# Side chains at the interface of a minibinder and a SiaC family protein

The target is a SiaC family regulatory phosphoprotein domain-containing protein from Alphaproteobacteria, and the sequence used here may be one domain of it.

Target sequence: MTNLNIVATSRTPKITFKTKAGTLLIEGESYPEDVTGFYDPVFAAVNDYLKSPDAKLDVDIKLIYFNSSSARALMELLDMMDAAGAEGARVSIRWYCDGDDDITREFAEDISADIEHISIDIFELTRDD

The binder is a 63-residue minibinder with two helices joined by a loop.

Starting sequence: EDVIRRIAFMLLRYARFLSRLVERGRMSREEARAALREFLREQFEKYRDELEEELREGRRRRQ

Modelled complex:
Amino acid sequence: MTNLNIVATSRTPKITFKTKAGTLLIEGESYPEDVTGFYDPVFAAVNDYLKSPDAKLDVDIKLIYFNSSSARALMELLDMMDAAGAEGARVSIRWYCDGDDDITREFAEDISADIEHISIDIFELTRDD
Amino acid sequence: EDVIRRIAFMLLRYARFLSRLVERGRMSREEARAALREFLREQFEKYRDELEEELREGRRRRQ
């Protein structure tokens, strides 16, 4: 399994997928001009990773902003992970939401309420130090 | 129907998100309707083979 690293741009987040460690980090802002073109490689890499026996994946989502098409992509990604969890994959998600953006938090909460086989914990994207 | 149910759950969730954007003035109602239509089109294209197989098998095998 090969790592997936996508450098952030002004419209797309940084993607850091370390397959040996079993970690996926999505951070920055997401409003790509071609949401499918940007996220399809991420979907493929995660899907292939989660097909391995005893797959374990820790996910951090640190998106300051995402548009409606990115919200759709995230929803589809998390649904794919939940389906893999039904097959035995162990996925834990930490979703960091801006405390001032209740629409984003509510979206994450809606997804968390519907998933059945993986875990999602929602945190405020704040700096206490 | 696992595929149909999954699409329905995602549609409901996405519609709630879009509705909140409209309520907060971040998206027009027409833009939200267009986004929902595009979502459905893409889901049916993405899962076309699975959907056709489930409809054919489910209808013929269930009594």

The site on the target is mostly helical. It has a nonpolar patch made of F66, A71, M75, I103, F107 and I111, along with the polar S68 and the basic R72. It is also rich in acidic residues, including E76, D79, D101, D102, E106, D110 and D114.

Every structure and every verdict on binding here comes from computation, with no experiment behind it. Each step makes one mutation in the running best, the best design so far, and is compared with that design.

## Helix 1, the loop and the acidic surface

Step 1 is R13H. In helix 1 of the binder, R13 lies against the target's M75, I111 and D114 and forms a salt bridge with D114. Against the running best, R13H is predicted to leave binding about the same, so it is not kept. Histidine hydrogen bonds to D114 and touches the target's D110 and I111, while some neighboring contacts lapse, including the salt bridge from binder R16 to D110. A full positive charge seems dispensable at position 13.

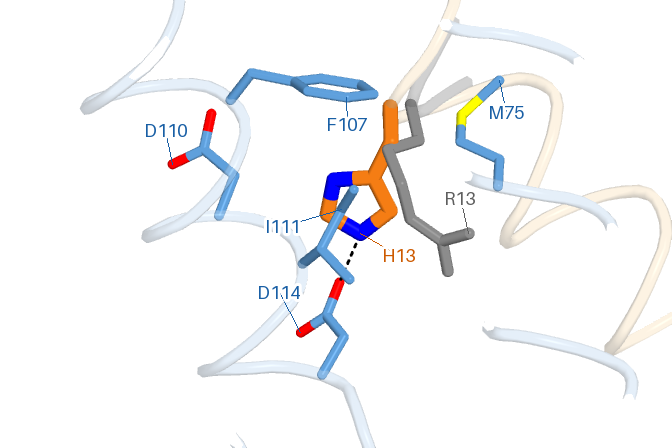
R13H near target M75, D110, I111 and D114, with the old side chain in gray, the new one in orange and target residues in blue. Only one of the repeated predictions is pictured each time, with dashes for its possible hydrogen bonds; only those that persist from model to model count as bonds in the text.

Step 2 is F9R, one turn earlier in the helix, where the phenylalanine has no lasting contact with the target. Predicted affinity for the F9R variant goes up, and it becomes the running best. The arginine forms a salt bridge with target D79 and rests against target D114. The gain probably comes from placing a long, positive side chain within reach of these carboxylates.

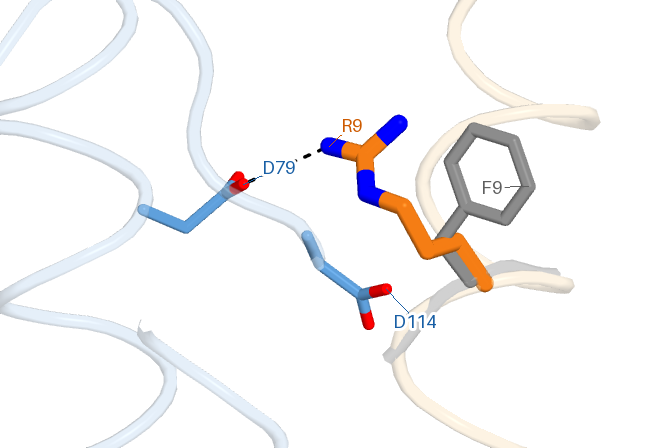
F9R with target residues D79 and D114.

Step 3 is R26M, in the binder's loop. R26 pairs with the charge of target D101 and leans on target I103. With R26M, the computed affinity stays about where it was, and arginine remains. Methionine gives up the salt bridge and only grazes I103, which also loses its contact with binder R20. An ion pair on a loop may be worth little because water competes well for both charges.

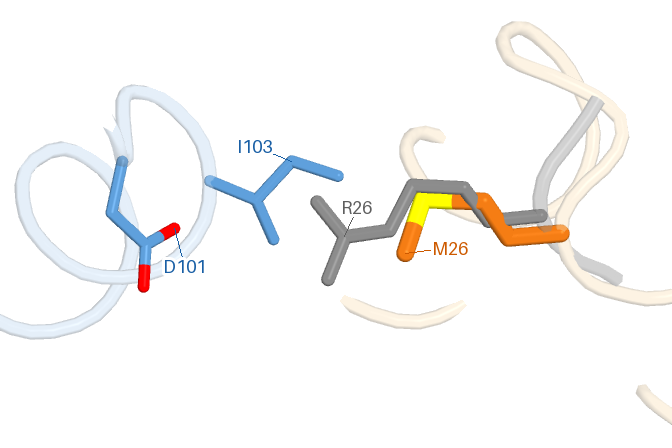
R26M with target residues D101 and I103.

Step 4 is R13L, replacing the arginine that touches target M75 and I111 and bridges to target D114. The predicted effect on affinity is beneficial, and R13L joins F9R in the running best. Leucine sits against the target's D110 and D114. Binder R9 now adds a salt bridge to D114, and binder Y14 gains a hydrogen bond to target R72. A plausible reading is that leucine, which favors helices, fills the space without a competing charge and leaves D114 free for R9.

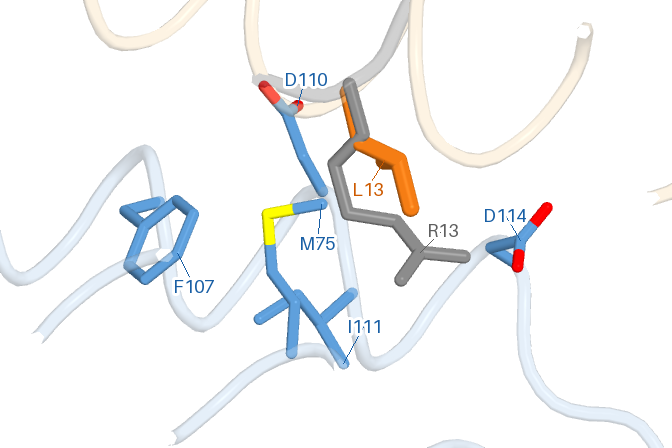
R13L among target residues M75, F107, D110, I111 and D114.

Step 5 is R24Y, near the end of helix 1, where the arginine rests on target I103. Carrying R24Y, the binder is expected to be little different from the running best, which keeps R24. Tyrosine rests on I103 too, suggesting that a ring serves this contact about as well as the hydrocarbon stem of arginine.

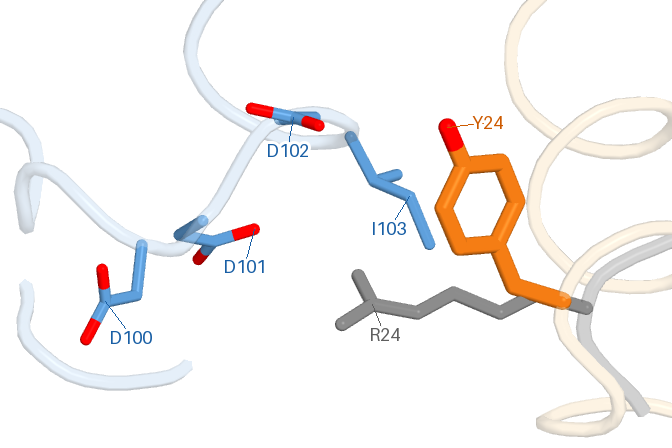
R24Y beside target residues D100, D101, D102 and I103.

## The contacts with target R72 and S68

Step 6 is F39E, in helix 2 of the binder, where the phenyl ring lies against target R72. In the prediction, the F39E mutant looks like a long step backward, and it is dropped. Glutamate still touches R72 but forms no salt bridge with it, and binder Y14 loses its hydrogen bond to that residue. The likely cost is exchanging a large nonpolar ring for a charge that finds no partner, even with an opposite charge nearby.

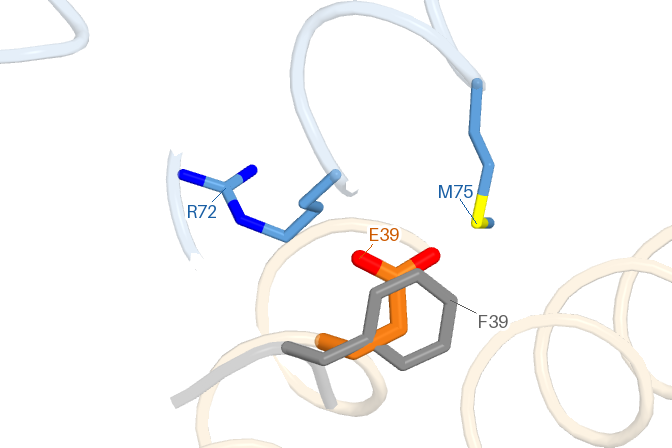
F39E with target residues R72 and M75.

Step 7 is L18F, at a helix 1 leucine that only brushes target S68. Against the running best, L18F is predicted to make a poorer binder, so leucine stays. The ring meets S68 more fully, and new contacts appear elsewhere, such as binder L13 with target I111, although the hydrogen bond from binder Y14 to target R72 goes. The contacts do not readily explain the decline. The larger ring may fit poorly among the binder's own side chains.

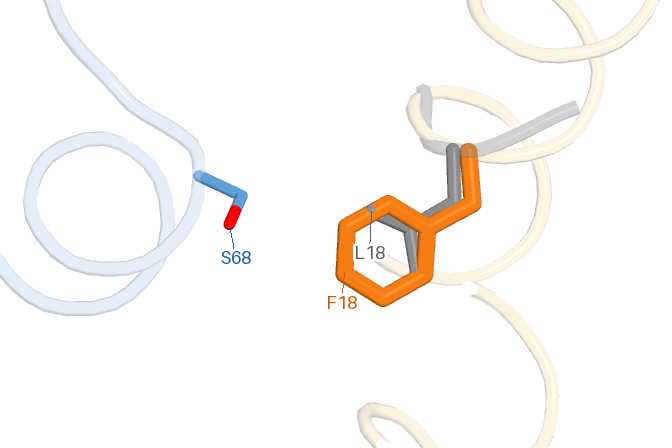
L18F next to target residue S68.

## Along the binder's two helices

Step 8 is R20P. From helix 1, R20 lies across the target's I103 and E106 and forms salt bridges with its E106 and D110. Predicted affinity for the R20P variant goes down, and the mutation is discarded. Proline retains only the I103 contact, and a new salt bridge from binder R24 to target D102 evidently does not compensate. Proline also lacks the backbone hydrogen that a helix uses for hydrogen bonding, so lost charge pairing and helix strain could both contribute.

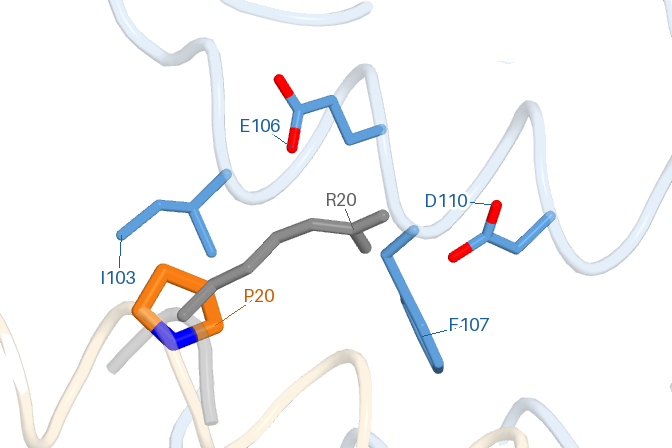
R20P with target residues I103, E106, F107 and D110.

Step 9 is R61S, near the far end of helix 2, where the arginine makes no persistent contact with the target. With R61S, the modelled affinity stays roughly where it was, and the running best is unchanged. Serine does not engage the target either, which probably explains why losing a positive charge matters so little here.

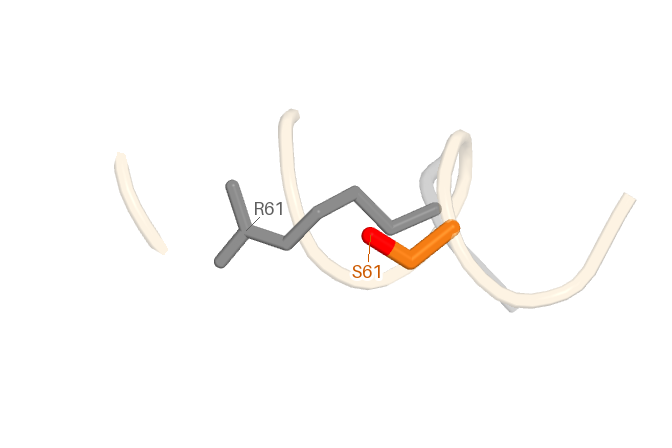
R61S, with no target residue close enough to be drawn.

Step 10 is L18A, which shortens the helix 1 leucine that skims target S68. The expected effect on affinity is detrimental, and L18 is retained. Alanine has no stable contact with the target, and the other contacts are unchanged. Since both a larger and a smaller side chain fare worse, leucine may be the size that supports the binder's own packing beside the interface. Its faint contact with S68 seems too little to account for both results.

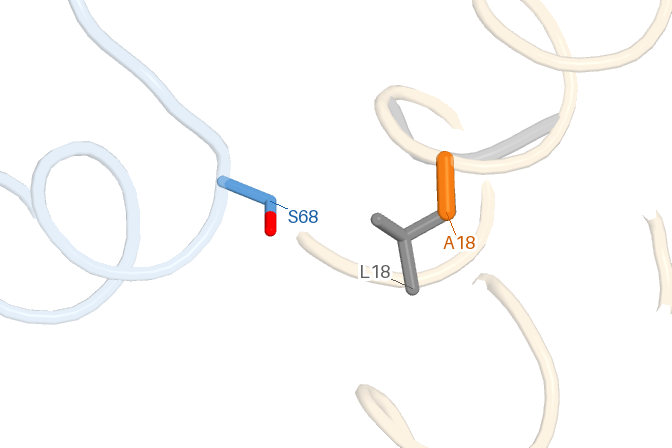
L18A next to target residue S68.

Step 11 is R60F, at an arginine late in helix 2 that has no regular partner on the target. Carrying R60F, the binder is predicted to be much the same as the running best, so the mutation is left behind. Phenylalanine finds no partner either, and a hydrophobic ring presumably adds little when it has no target surface to cover.

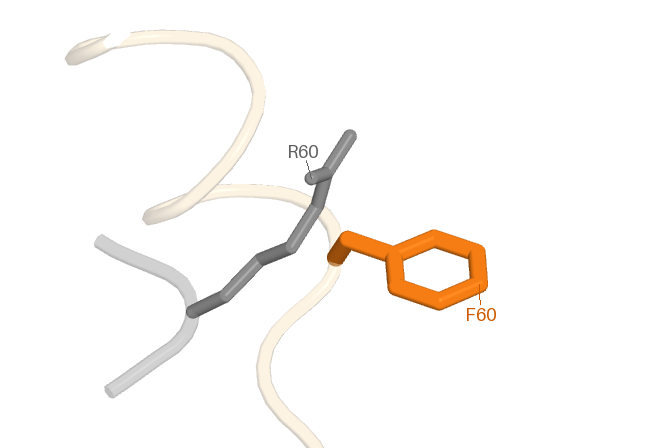
R60F, with the old binder laid onto the new pose and no target residue near enough to be drawn.

## Around the target's nonpolar patch

Step 12 is Y14E. This helix 1 tyrosine lies against the target's S68, R72 and M75, and hydrogen bonds to R72 and to the backbone of S68. As modelled, the Y14E mutant looks like a major setback, and it is not kept. Glutamate hydrogen bonds to both the backbone and the side chain of S68, but it loses R72 and M75, and the binder sits differently on the target. The broad ring probably helps set the binder's orientation in a way that hydrogen bonds alone cannot.

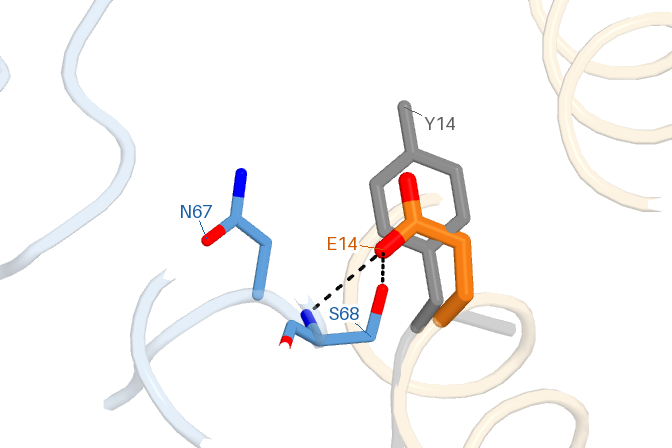
Y14E near target N67 and S68, with the old binder laid onto the new pose.

Step 13 is F39R, again replacing the helix 2 ring that rests on target R72. Against the running best, F39R is predicted to give a far poorer binder, and F39 stays. Arginine keeps contact with R72, while binder Y14 again loses its hydrogen bond there. Repulsion between arginines cannot be the whole story for this position, because glutamate also does badly. The simpler inference is that it needs a nonpolar, perhaps aromatic, side chain.

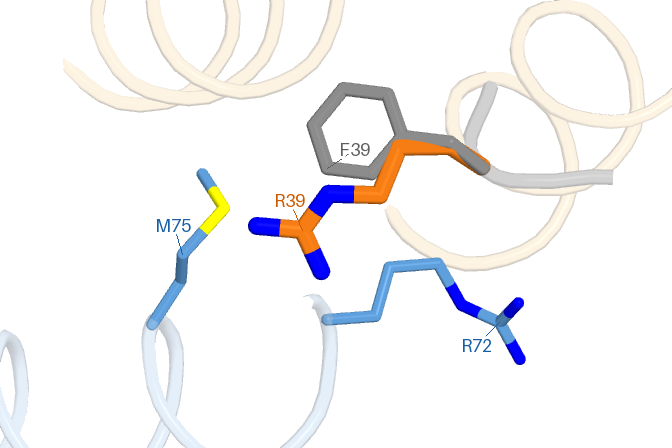
F39R with target residues R72 and M75.

Step 14 is R24H, at the helix 1 arginine that touches target I103. Predicted affinity for the R24H variant stays about the same, and the running best stands. Histidine maintains the I103 contact, as tyrosine does. This position appears tolerant, perhaps because quite different side chains can supply the same modest contact.

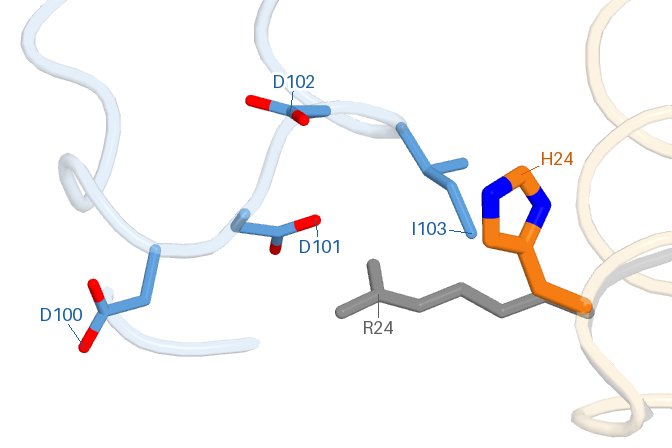
R24H beside target residues D100, D101, D102 and I103.

## The face of helix 1 opposite target M75 and D114

Step 15 is L13E, at the leucine that lies against target D110 and D114. With L13E, the computed affinity falls sharply, so leucine is kept. Glutamate touches target I111 and brings its negative charge close to D114. Binder R9 loses its salt bridge to D114, and binder Y14 its hydrogen bond to target R72. Repulsion is the likely cause: arginine, histidine and leucine are all accommodated here, and only the acid sets like charges together.

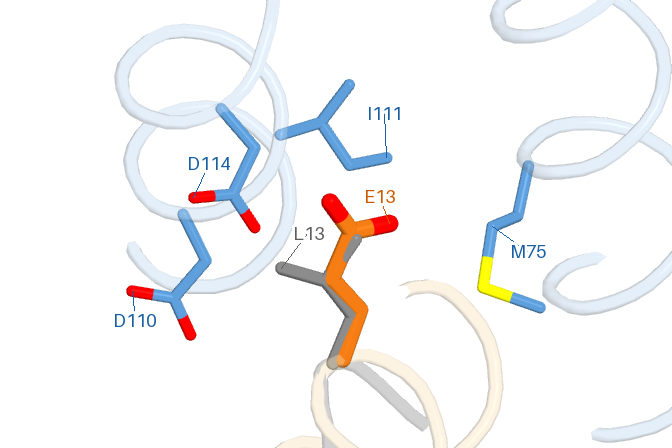
L13E among target residues M75, D110, I111 and D114.

Step 16 is M10L, where the methionine touches the target's M75 and D79. The predicted effect on affinity is beneficial, and M10L enters the running best alongside F9R and R13L. Leucine touches the same residues, and binder F39 gains contact with M75. Meanwhile, binder E42 comes close to the like charge of target E76, and the hydrogen bond from binder Y14 to target R72 is lost, so that bond appears inessential. These mixed changes do not clearly explain the gain, though the less flexible leucine may allow a snugger fit around M75.

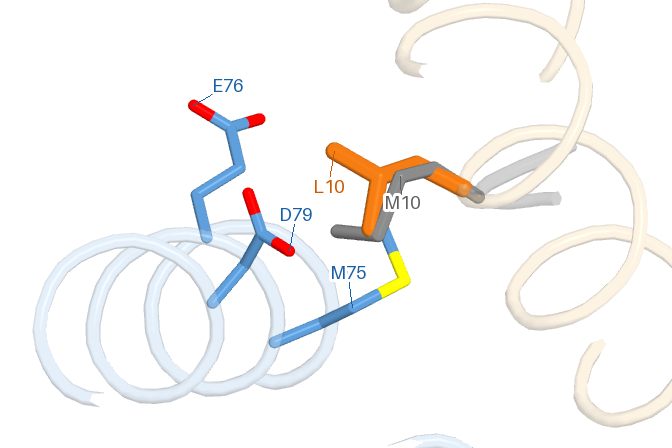
M10L with target residues M75, E76 and D79.

Step 17 is F17I. The ring of F17 nestles among the target's F66, S68, A71, I103 and F107. Carrying F17I, the binder is expected to be weaker than the running best, which keeps phenylalanine. Isoleucine reaches only F107. Other contacts shift as well, and the salt bridge from binder K46 to target E76 disappears. Hydrophobicity alone seems insufficient, probably because a short, branched side chain cannot span the patch as the ring does.

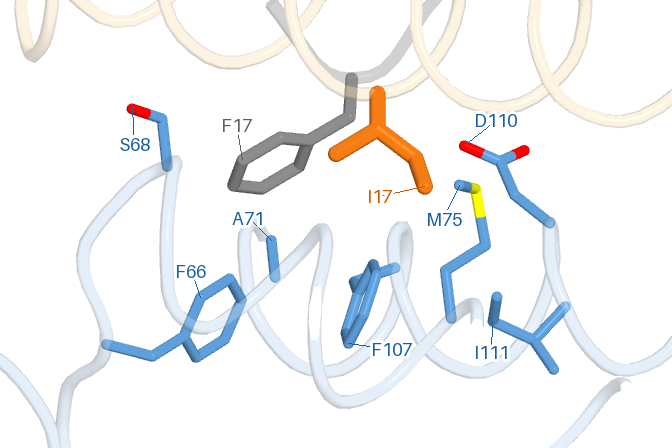
F17I among target residues including F66, S68, A71, M75 and F107.

Step 18 is R9E, which reverses the charge of the arginine that bridges to target D79 and D114. In the prediction, the R9E mutant looks like a large step backward, and R9 remains. Both salt bridges vanish, and glutamate sits near the negative charge of D114. The order at this position, arginine above phenylalanine and far above glutamate, suggests that charge complementarity governs it.

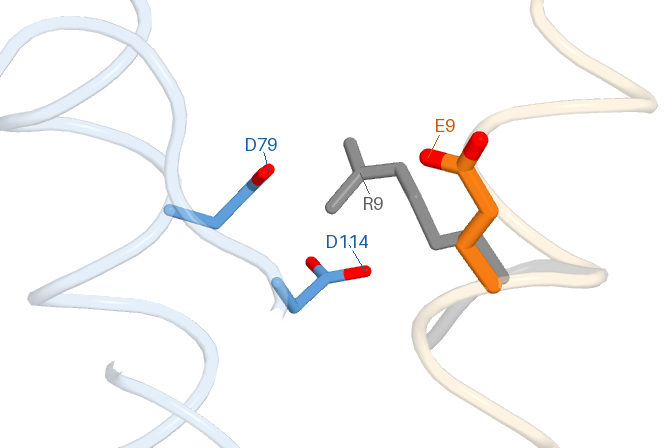
R9E with target residues D79 and D114.

## The whole interface

The best design overall carries F9R, M10L and R13L. It is predicted to be a far better binder than the starting design, and its interface is modelled with confidence.

Final sequence: EDVIRRIARLLLLYARFLSRLVERGRMSREEARAALREFLREQFEKYRDELEEELREGRRRRQ

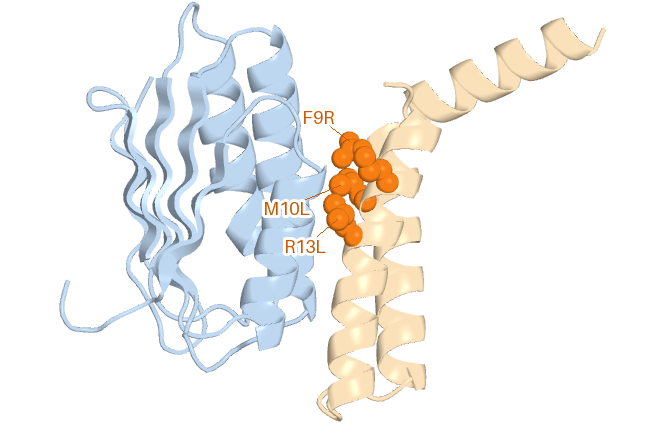
The whole final complex, with the target in pale blue, the binder in pale orange and the side chains that differ from the start as orange spheres.

The predictions favor a binder that covers the target's nonpolar patch and its border with aromatic rings. Binder F17 reaches target F66, A71, I103 and F107, while binder Y14 and F39 lie against target R72 and M75, with Y14 also bonded to the backbone of target S68. Around these rings, leucine is the preferred residue among those tried at binder positions 10, 13 and 18.

They also favor positive charge facing the target's acids, most clearly binder R9 between target D79 and D114, and probably binder R20 beside target E106 and D110. Binder positions 24, 26, 60 and 61 tolerate the replacements tried without gaining from them. The changes to avoid, by these predictions, are an acid at binder position 9, 13 or 14, a charge of either sign at 39, proline at 20, a smaller branched residue at 17, and a much larger or smaller one at 18.